Substitutions in an antibody Fv against UPF0102 protein C4546_03240

The starting design was an antibody Fv that straddled the end of a helix and the following loop on UPF0102 protein C4546_03240, from the Parcubacteria group. Nothing was measured in a lab: structures and outcomes alike were computed.

Target sequence: MFGRPISFCLGFSEINVGKTQIQGQRGEKLAAEYLQKQGLKIIAKNVRTPFGELDLVCKKGANWIFVEVKARNSKTFGNPEDALLGNKLGRLKQSIDWFVSTRNLSQAYQLDALLIENPEKAPKFLWLKNIS

Starting Fv: VH: QVQLQQSDAELVKPGASVKISCKASGYTSTNYAMHWVKQKPEQGLEWIGYIYFFNGLTKYNEKFKGKATLTADKSSSTAYMQLNSLTSEDSAVYFCKMPILLYWGQGTTLTVSS VL: DIVMTQSQKFMSTSLGNRVSVTCKASQNVEEFLAWFQQKPGQSPKTLIYSADDRASGVPDRFTGSGSGTDFTLTINNVQSEDLAEYFCQQSFSDTQTFGGGTKLEIK

Here is the predicted structure of the unmutated complex.
Amino acid sequence: MFGRPISFCLGFSEINVGKTQIQGQRGEKLAAEYLQKQGLKIIAKNVRTPFGELDLVCKKGANWIFVEVKARNSKTFGNPEDALLGNKLGRLKQSIDWFVSTRNLSQAYQLDALLIENPEKAPKFLWLKNIS
Amino acid sequence: QVQLQQSDAELVKPGASVKISCKASGYTSTNYAMHWVKQKPEQGLEWIGYIYFFNGLTKYNEKFKGKATLTADKSSSTAYMQLNSLTSEDSAVYFCKMPILLYWGQGTTLTVSS
Amino acid sequence: DIVMTQSQKFMSTSLGNRVSVTCKASQNVEEFLAWFQQKPGQSPKTLIYSADDRASGVPDRFTGSGSGTDFTLTINNVQSEDLAEYFCQQSFSDTQTFGGGTKLEIK
Repeated sequence: MFGRPISFCLGFSEINVGKTQIQGQRGEKLAAEYLQKQGLKIIAKNVRTPFGELDLVCKKGANWIFVEVKARNSKTFGNPEDALLGNKLGRLKQSIDWFVSTRNLSQAYQLDALLIENPEKAPKFLWLKNIS
Repeated sequence: QVQLQQSDAELVKPGASVKISCKASGYTSTNYAMHWVKQKPEQGLEWIGYIYFFNGLTKYNEKFKGKATLTADKSSSTAYMQLNSLTSEDSAVYFCKMPILLYWGQGTTLTVSS
Repeated sequence: DIVMTQSQKFMSTSLGNRVSVTCKASQNVEEFLAWFQQKPGQSPKTLIYSADDRASGVPDRFTGSGSGTDFTLTINNVQSEDLAEYFCQQSFSDTQTFGGGTKLEIK
């Protein structure tokens, strides 16, 4: 595996994708529960847009807050910012702009990230505000 | 200041087509949807659909599929709605609206008379 | 389609009074509900978006409330310029729908 990013076969890719999906679903449930305890109202989950998916759509008072959820089981990942950066931020921005403009929402919104470490055992949360 | 300016009133015969325009001035982004709404005299409002300027993606109320066609010209910030096979039931005031900035156009009155 | 019902087609009140316009959705629309004001011969004007968020320039005597299926537009201290028709609209579903409207008359 080391030195062969896909040493595939398809089996490796499929296994990794399946495991990531399970972690994503569990992480999103934990994220919703955490954010609710922080005073956010969860308005929608896993919203499909032409530009990608929005994990959590939240509201706090009049403020709309879009939260990207990232979960990991190990500290061996790189910096949290590296996990959130790259080409996904642009697609998230487009997804939000589409969602807001098609649904009679205010253009005043906030894009956050919520990193969950060890979602299976004593999860720890890192809430990064205004990542856009 | 953003303004939505719609084309002038139209008087047309049954069976014809018409193309109504809505120009957004004072807003340079293409990351928004333009919505269209129908209002018949003494009746409520019906949502026709929207077009998203960035990629031309449309969504239609099923009632208006085949009746309405939405297009947009990004370079002029103008949205268009074409209404086909006109009948007296198409006589109405048609509004464009830009929900992201909470603006409505002034309306375009369409009269279909035999 | 989600049916939006405004059960009162007409309402009458006096200057300075408080009036509540109701809107009921046939399905849960969360907070994806807007209120519009339309004066005779004019385009609609957005009063409230996201159920309770007042649009810029709208007097604070206009208040939106509710979520899910039951929504209310409250007009406190009614003024003569509030003579209009009021519509709700849901934007939760792909096909967006309006309520039938409530005409407010001022005695």

Numbering is sequential along each chain. The heavy chain (HC) lay along the target's helix from Asp97 to Thr102, while the light chain (LC) covered the target's strand residues Lys41, Ile43, Lys59 and Trp64. The target's loop residues Arg103 and Asn104 sat where the chains met. Each step altered the best design so far, called the parent.

Step 1 changed HC Tyr52 to Trp in CDR-H2, and predicted binding went down sharply. The tyrosine had rested against the target's Phe51 and Trp98. The variant could not be placed reliably, so a poor fit for the larger indole is only an inference. The parent stayed.

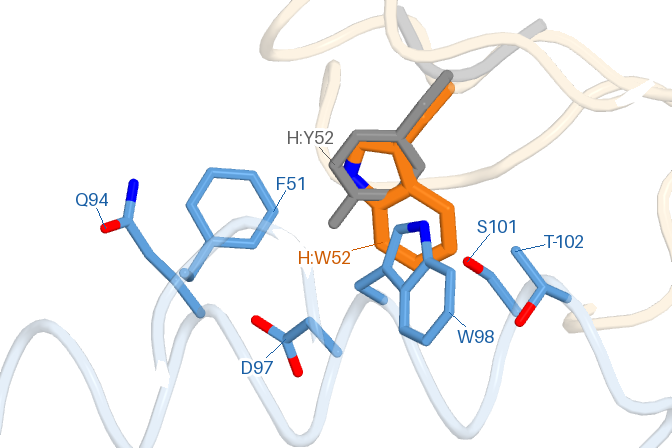
HC Tyr52 to Trp, overlaid on the parent's pose near target Phe51 and Trp98, with the old side chain gray, the new one orange and target residues blue. Each close-up shows one of several predicted models, with close polar atoms joined by dashes; the text counts only contacts that most of the models share.

In step 2, LC Ser50 to Arg in CDR-L2 greatly weakened predicted binding. The serine had nestled against the target's Trp64 and hydrogen bonded to it, while its backbone bonded to target Lys59. No trustworthy pose emerged, but a long cation plausibly suited neither the space nor the neighboring lysine. Serine was kept.

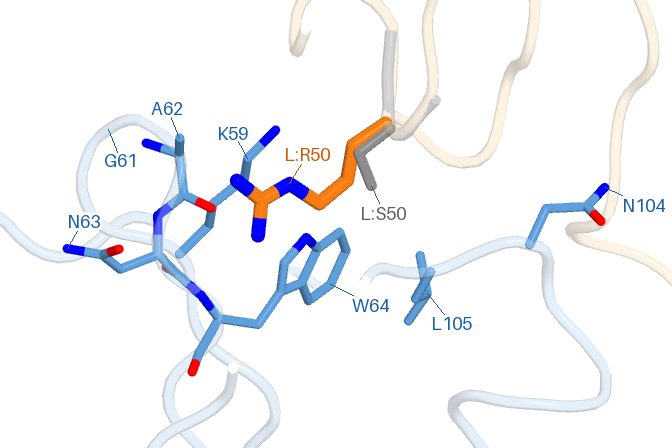
LC Ser50 to Arg, overlaid on the parent's pose near target Lys59 and Trp64.

Step 3 tried HC Leu57 to Thr in CDR-H2, and the predicted effect was neutral. Leucine had leaned on the target's Pro50, which the shorter threonine only grazed, while HC Tyr52 picked up contact with target Asp97. The Pro50 contact seemed to be worth little, and the parent was unchanged.

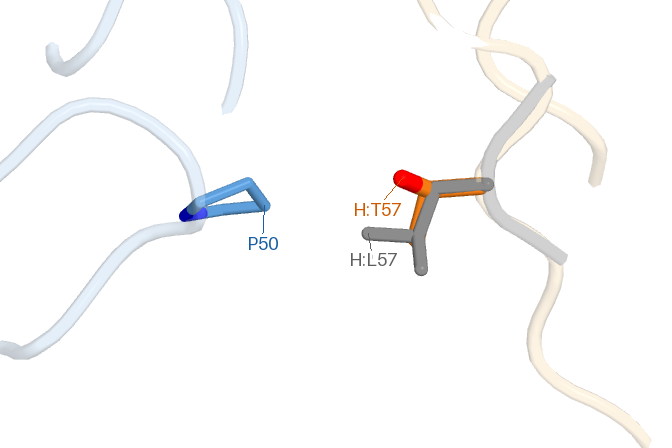
HC Leu57 to Thr beside target Pro50, with the parent overlaid on the new pose.

Step 4 took HC Leu57 to Gly, which appeared favorable to binding in the prediction. Glycine gave up the target's Pro50 and made no lasting contact, so the contacts do not explain the gain. Its backbone freedom may have suited the loop. This became the parent.

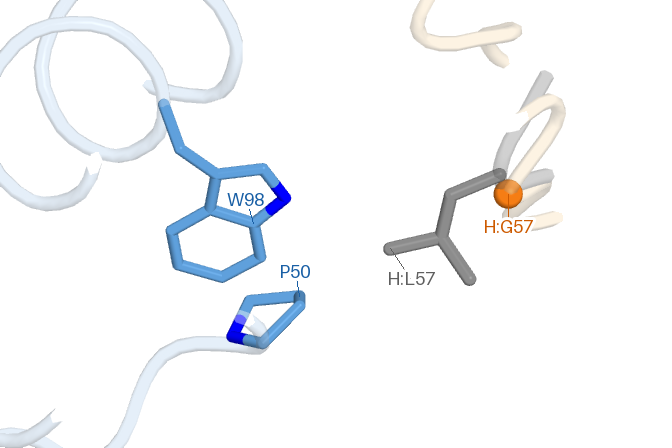
HC Leu57 to Gly, with target Pro50 and Trp98.

With step 5, HC Ile100 to Pro in CDR-H3, predicted binding went up. In the parent, isoleucine touched the target's Val100, Ser101 and Gln107, and proline kept the latter two. With no contact gained, its compact ring may simply have fitted better at the helix end. The substitution was carried forward.

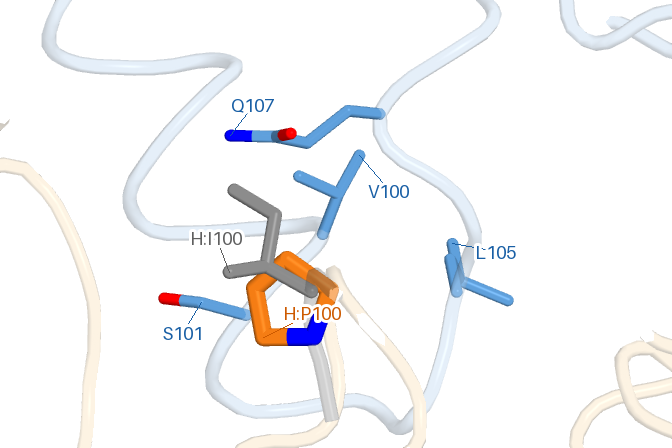
HC Ile100 to Pro, with target Val100, Ser101 and Gln107.

Step 6, HC Asn31 to Lys in CDR-H1, preserved predicted binding. Asparagine had lain against the target's Asp97. Lysine might have paired with that acid, but it merely brushed Asp97 and target Gln94. The parent kept asparagine.

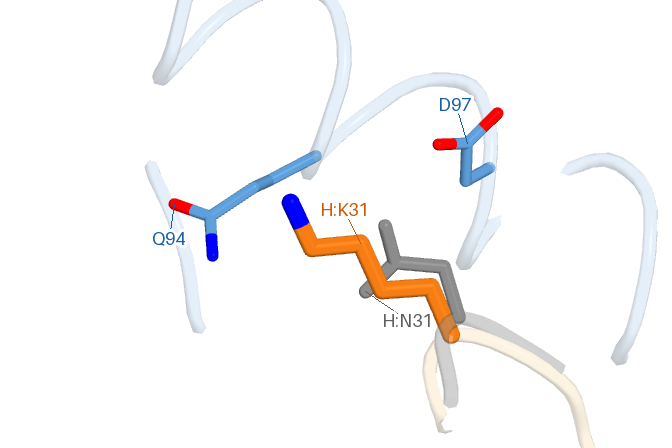
HC Asn31 to Lys, with target Gln94 and Asp97.

Step 7 changed HC Pro99 to Asn in CDR-H3, and the predicted effect was favorable. Proline had only pressed against the target's Asn104. Asparagine hydrogen bonded to that residue and to the backbone of target Ser101, against which it also packed. Helix ends expose unpaired backbone carbonyls, so an amide here probably outweighed the lost bond from the HC Ala33 backbone to Ser101. This became the parent.

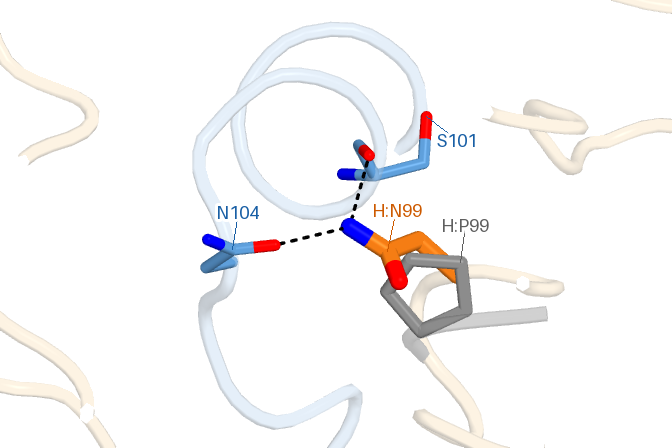
HC Pro99 to Asn, with target Ser101 and Asn104.

In step 8, HC Tyr50 to Val in CDR-H2 looked strongly unfavorable to binding in the model. Tyrosine had covered the target's Thr102, while valine made no steady contact. LC Ser93 and Asp94 also lost their bonds to target Arg103, and LC Glu31 its packing against target Lys59. The ring may therefore have helped seat both chains, and it was retained.

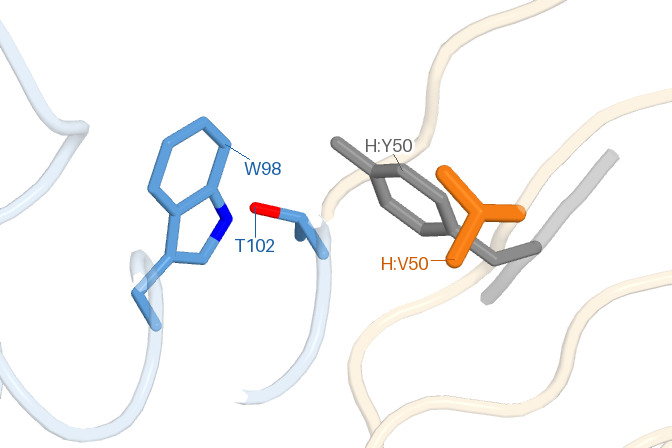
HC Tyr50 to Val, with target Trp98 and Thr102.

Step 9 repeated HC Asn31 to Lys on the updated parent, and predicted binding stayed put. Asparagine by now hydrogen bonded to the target's Asp97, whereas lysine only lay against it. The salt bridge from LC Asp94 to target Arg103 also disappeared, suggesting that neither bond was essential. The parent stood.

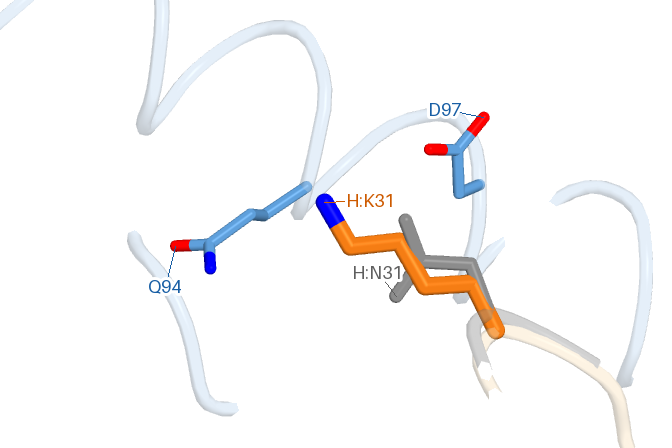
HC Asn31 to Lys in the updated parent, with target Gln94 and Asp97.

Step 10, LC Phe32 to Ile in CDR-L1, left predicted binding about the same. The ring had spanned the target's Ile43, Trp64, Phe99, Arg103 and Leu105, and isoleucine reached only the first two. LC Ser91, Ser93 and Asp94 each lost a bond to Arg103. New hydrogen bonds may have compensated, from HC Asn99 to the Arg103 backbone and from LC Ser91 to the backbone of target Asn104. Phenylalanine stayed.

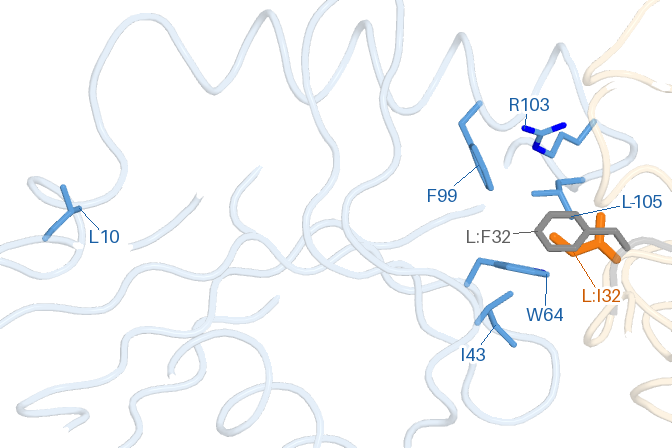
LC Phe32 to Ile, with target Ile43, Trp64, Phe99, Arg103 and Leu105.

Step 11 took HC Pro100 to Phe, and the predicted effect was detrimental. Phenylalanine kept contact with the target's Gln107 but lost target Ser101, although HC Ala33 regained its backbone bond to that serine. The aromatic ring was perhaps too bulky here, and proline was retained.

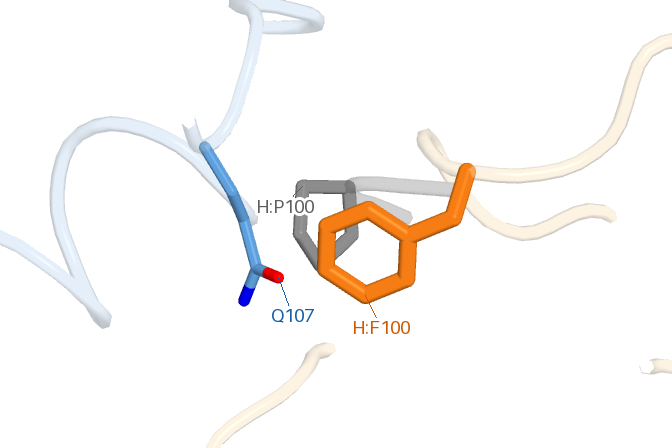
HC Pro100 to Phe beside target Gln107, with the parent overlaid on the new pose.

In step 12, HC Tyr52 to Met was predicted to be unfavorable to binding. Tyrosine had packed against the target's Phe51 and Trp98 and, in this parent, hydrogen bonded to the Trp98 backbone. Methionine kept only the Trp98 packing, and nearby HC Phe54 and Asn55 lost contact with target Gln94 and Phe51, respectively. Together with the tryptophan result, this suggested a site matched to tyrosine's shape and hydroxyl. The parent was kept.

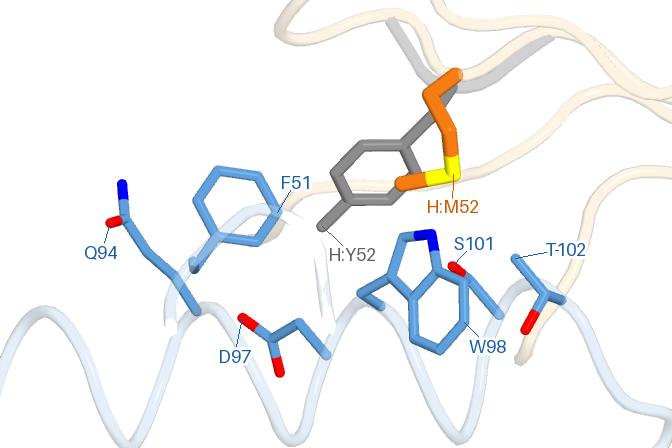
HC Tyr52 to Met, with target Phe51 and Trp98.

With step 13, HC Pro100 to Asn, predicted binding held level. Like phenylalanine, asparagine kept the target's Gln107 and lost Ser101, while HC Ala33 regained its bond to Ser101 and this time also touched target Thr102. Size thus seemed to matter more than proline's rigidity or its Ser101 contact. Proline remained in the parent.

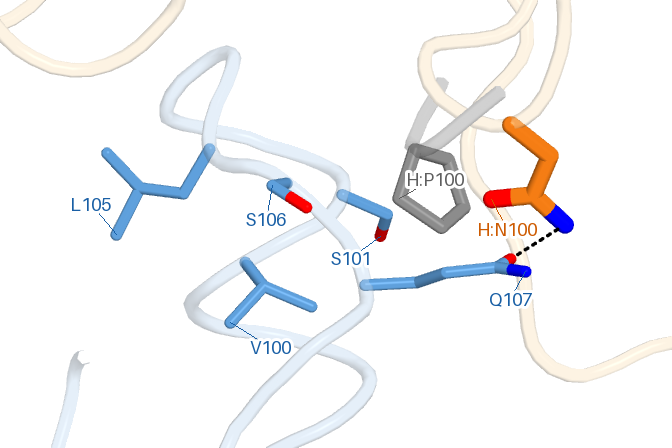
HC Pro100 to Asn, with target Val100, Ser101 and Gln107.

Step 14, LC Asp52 to Ser in CDR-L2, preserved predicted binding. Aspartate had formed a salt bridge with the target's Lys59, which serine scarcely reached. LC Glu31 lost its packing against that lysine and LC Ser50 its backbone bond, but LC Asp53 took over the salt bridge, probably cushioning the loss. The substitution was not adopted.

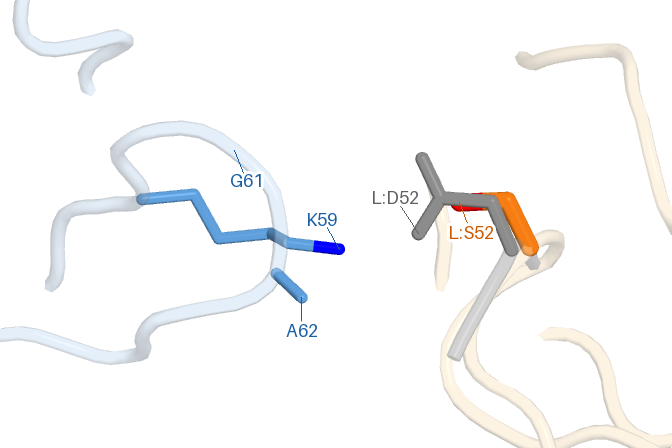
LC Asp52 to Ser, with target Lys59, Gly61 and Ala62.

The best design overall came from step 7 and carried HC Leu57 to Gly, Ile100 to Pro and Pro99 to Asn. Its predicted binding was far better than the start's, with moderate confidence in the modelled interface.

Final Fv: VH: QVQLQQSDAELVKPGASVKISCKASGYTSTNYAMHWVKQKPEQGLEWIGYIYFFNGGTKYNEKFKGKATLTADKSSSTAYMQLNSLTSEDSAVYFCKMNPLLYWGQGTTLTVSS VL: DIVMTQSQKFMSTSLGNRVSVTCKASQNVEEFLAWFQQKPGQSPKTLIYSADDRASGVPDRFTGSGSGTDFTLTINNVQSEDLAEYFCQQSFSDTQTFGGGTKLEIK

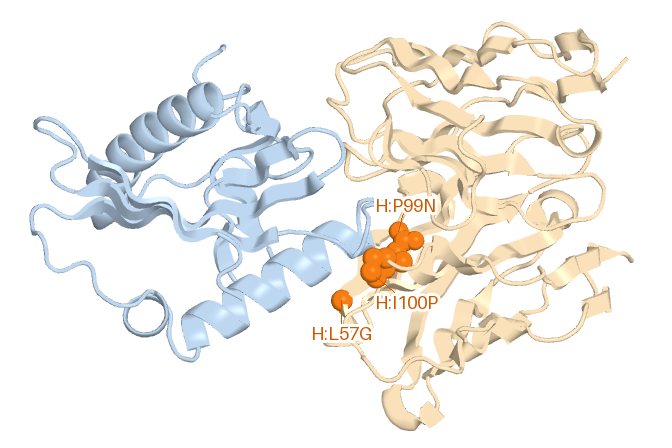
The final complex, with the target pale blue, the binder pale orange and the side chains that differ from the start as orange spheres.

For this target, the predictions favored tyrosine at HC 50 over the target's Thr102, tyrosine at HC 52 against its Phe51 and Trp98, and a small serine at LC 50 beside its Trp64. They also favored asparagine at HC 99 to bridge target Ser101 and Asn104, a compact residue at HC 100, and glycine at HC 57. HC 31, LC 32 and LC 52 tolerated the alternatives tried, though a hydrophobe at LC 32 and an acid near target Lys59 were always present. The changes they disfavored were valine at HC 50, tryptophan or methionine at HC 52, phenylalanine at HC 100 and arginine at LC 50.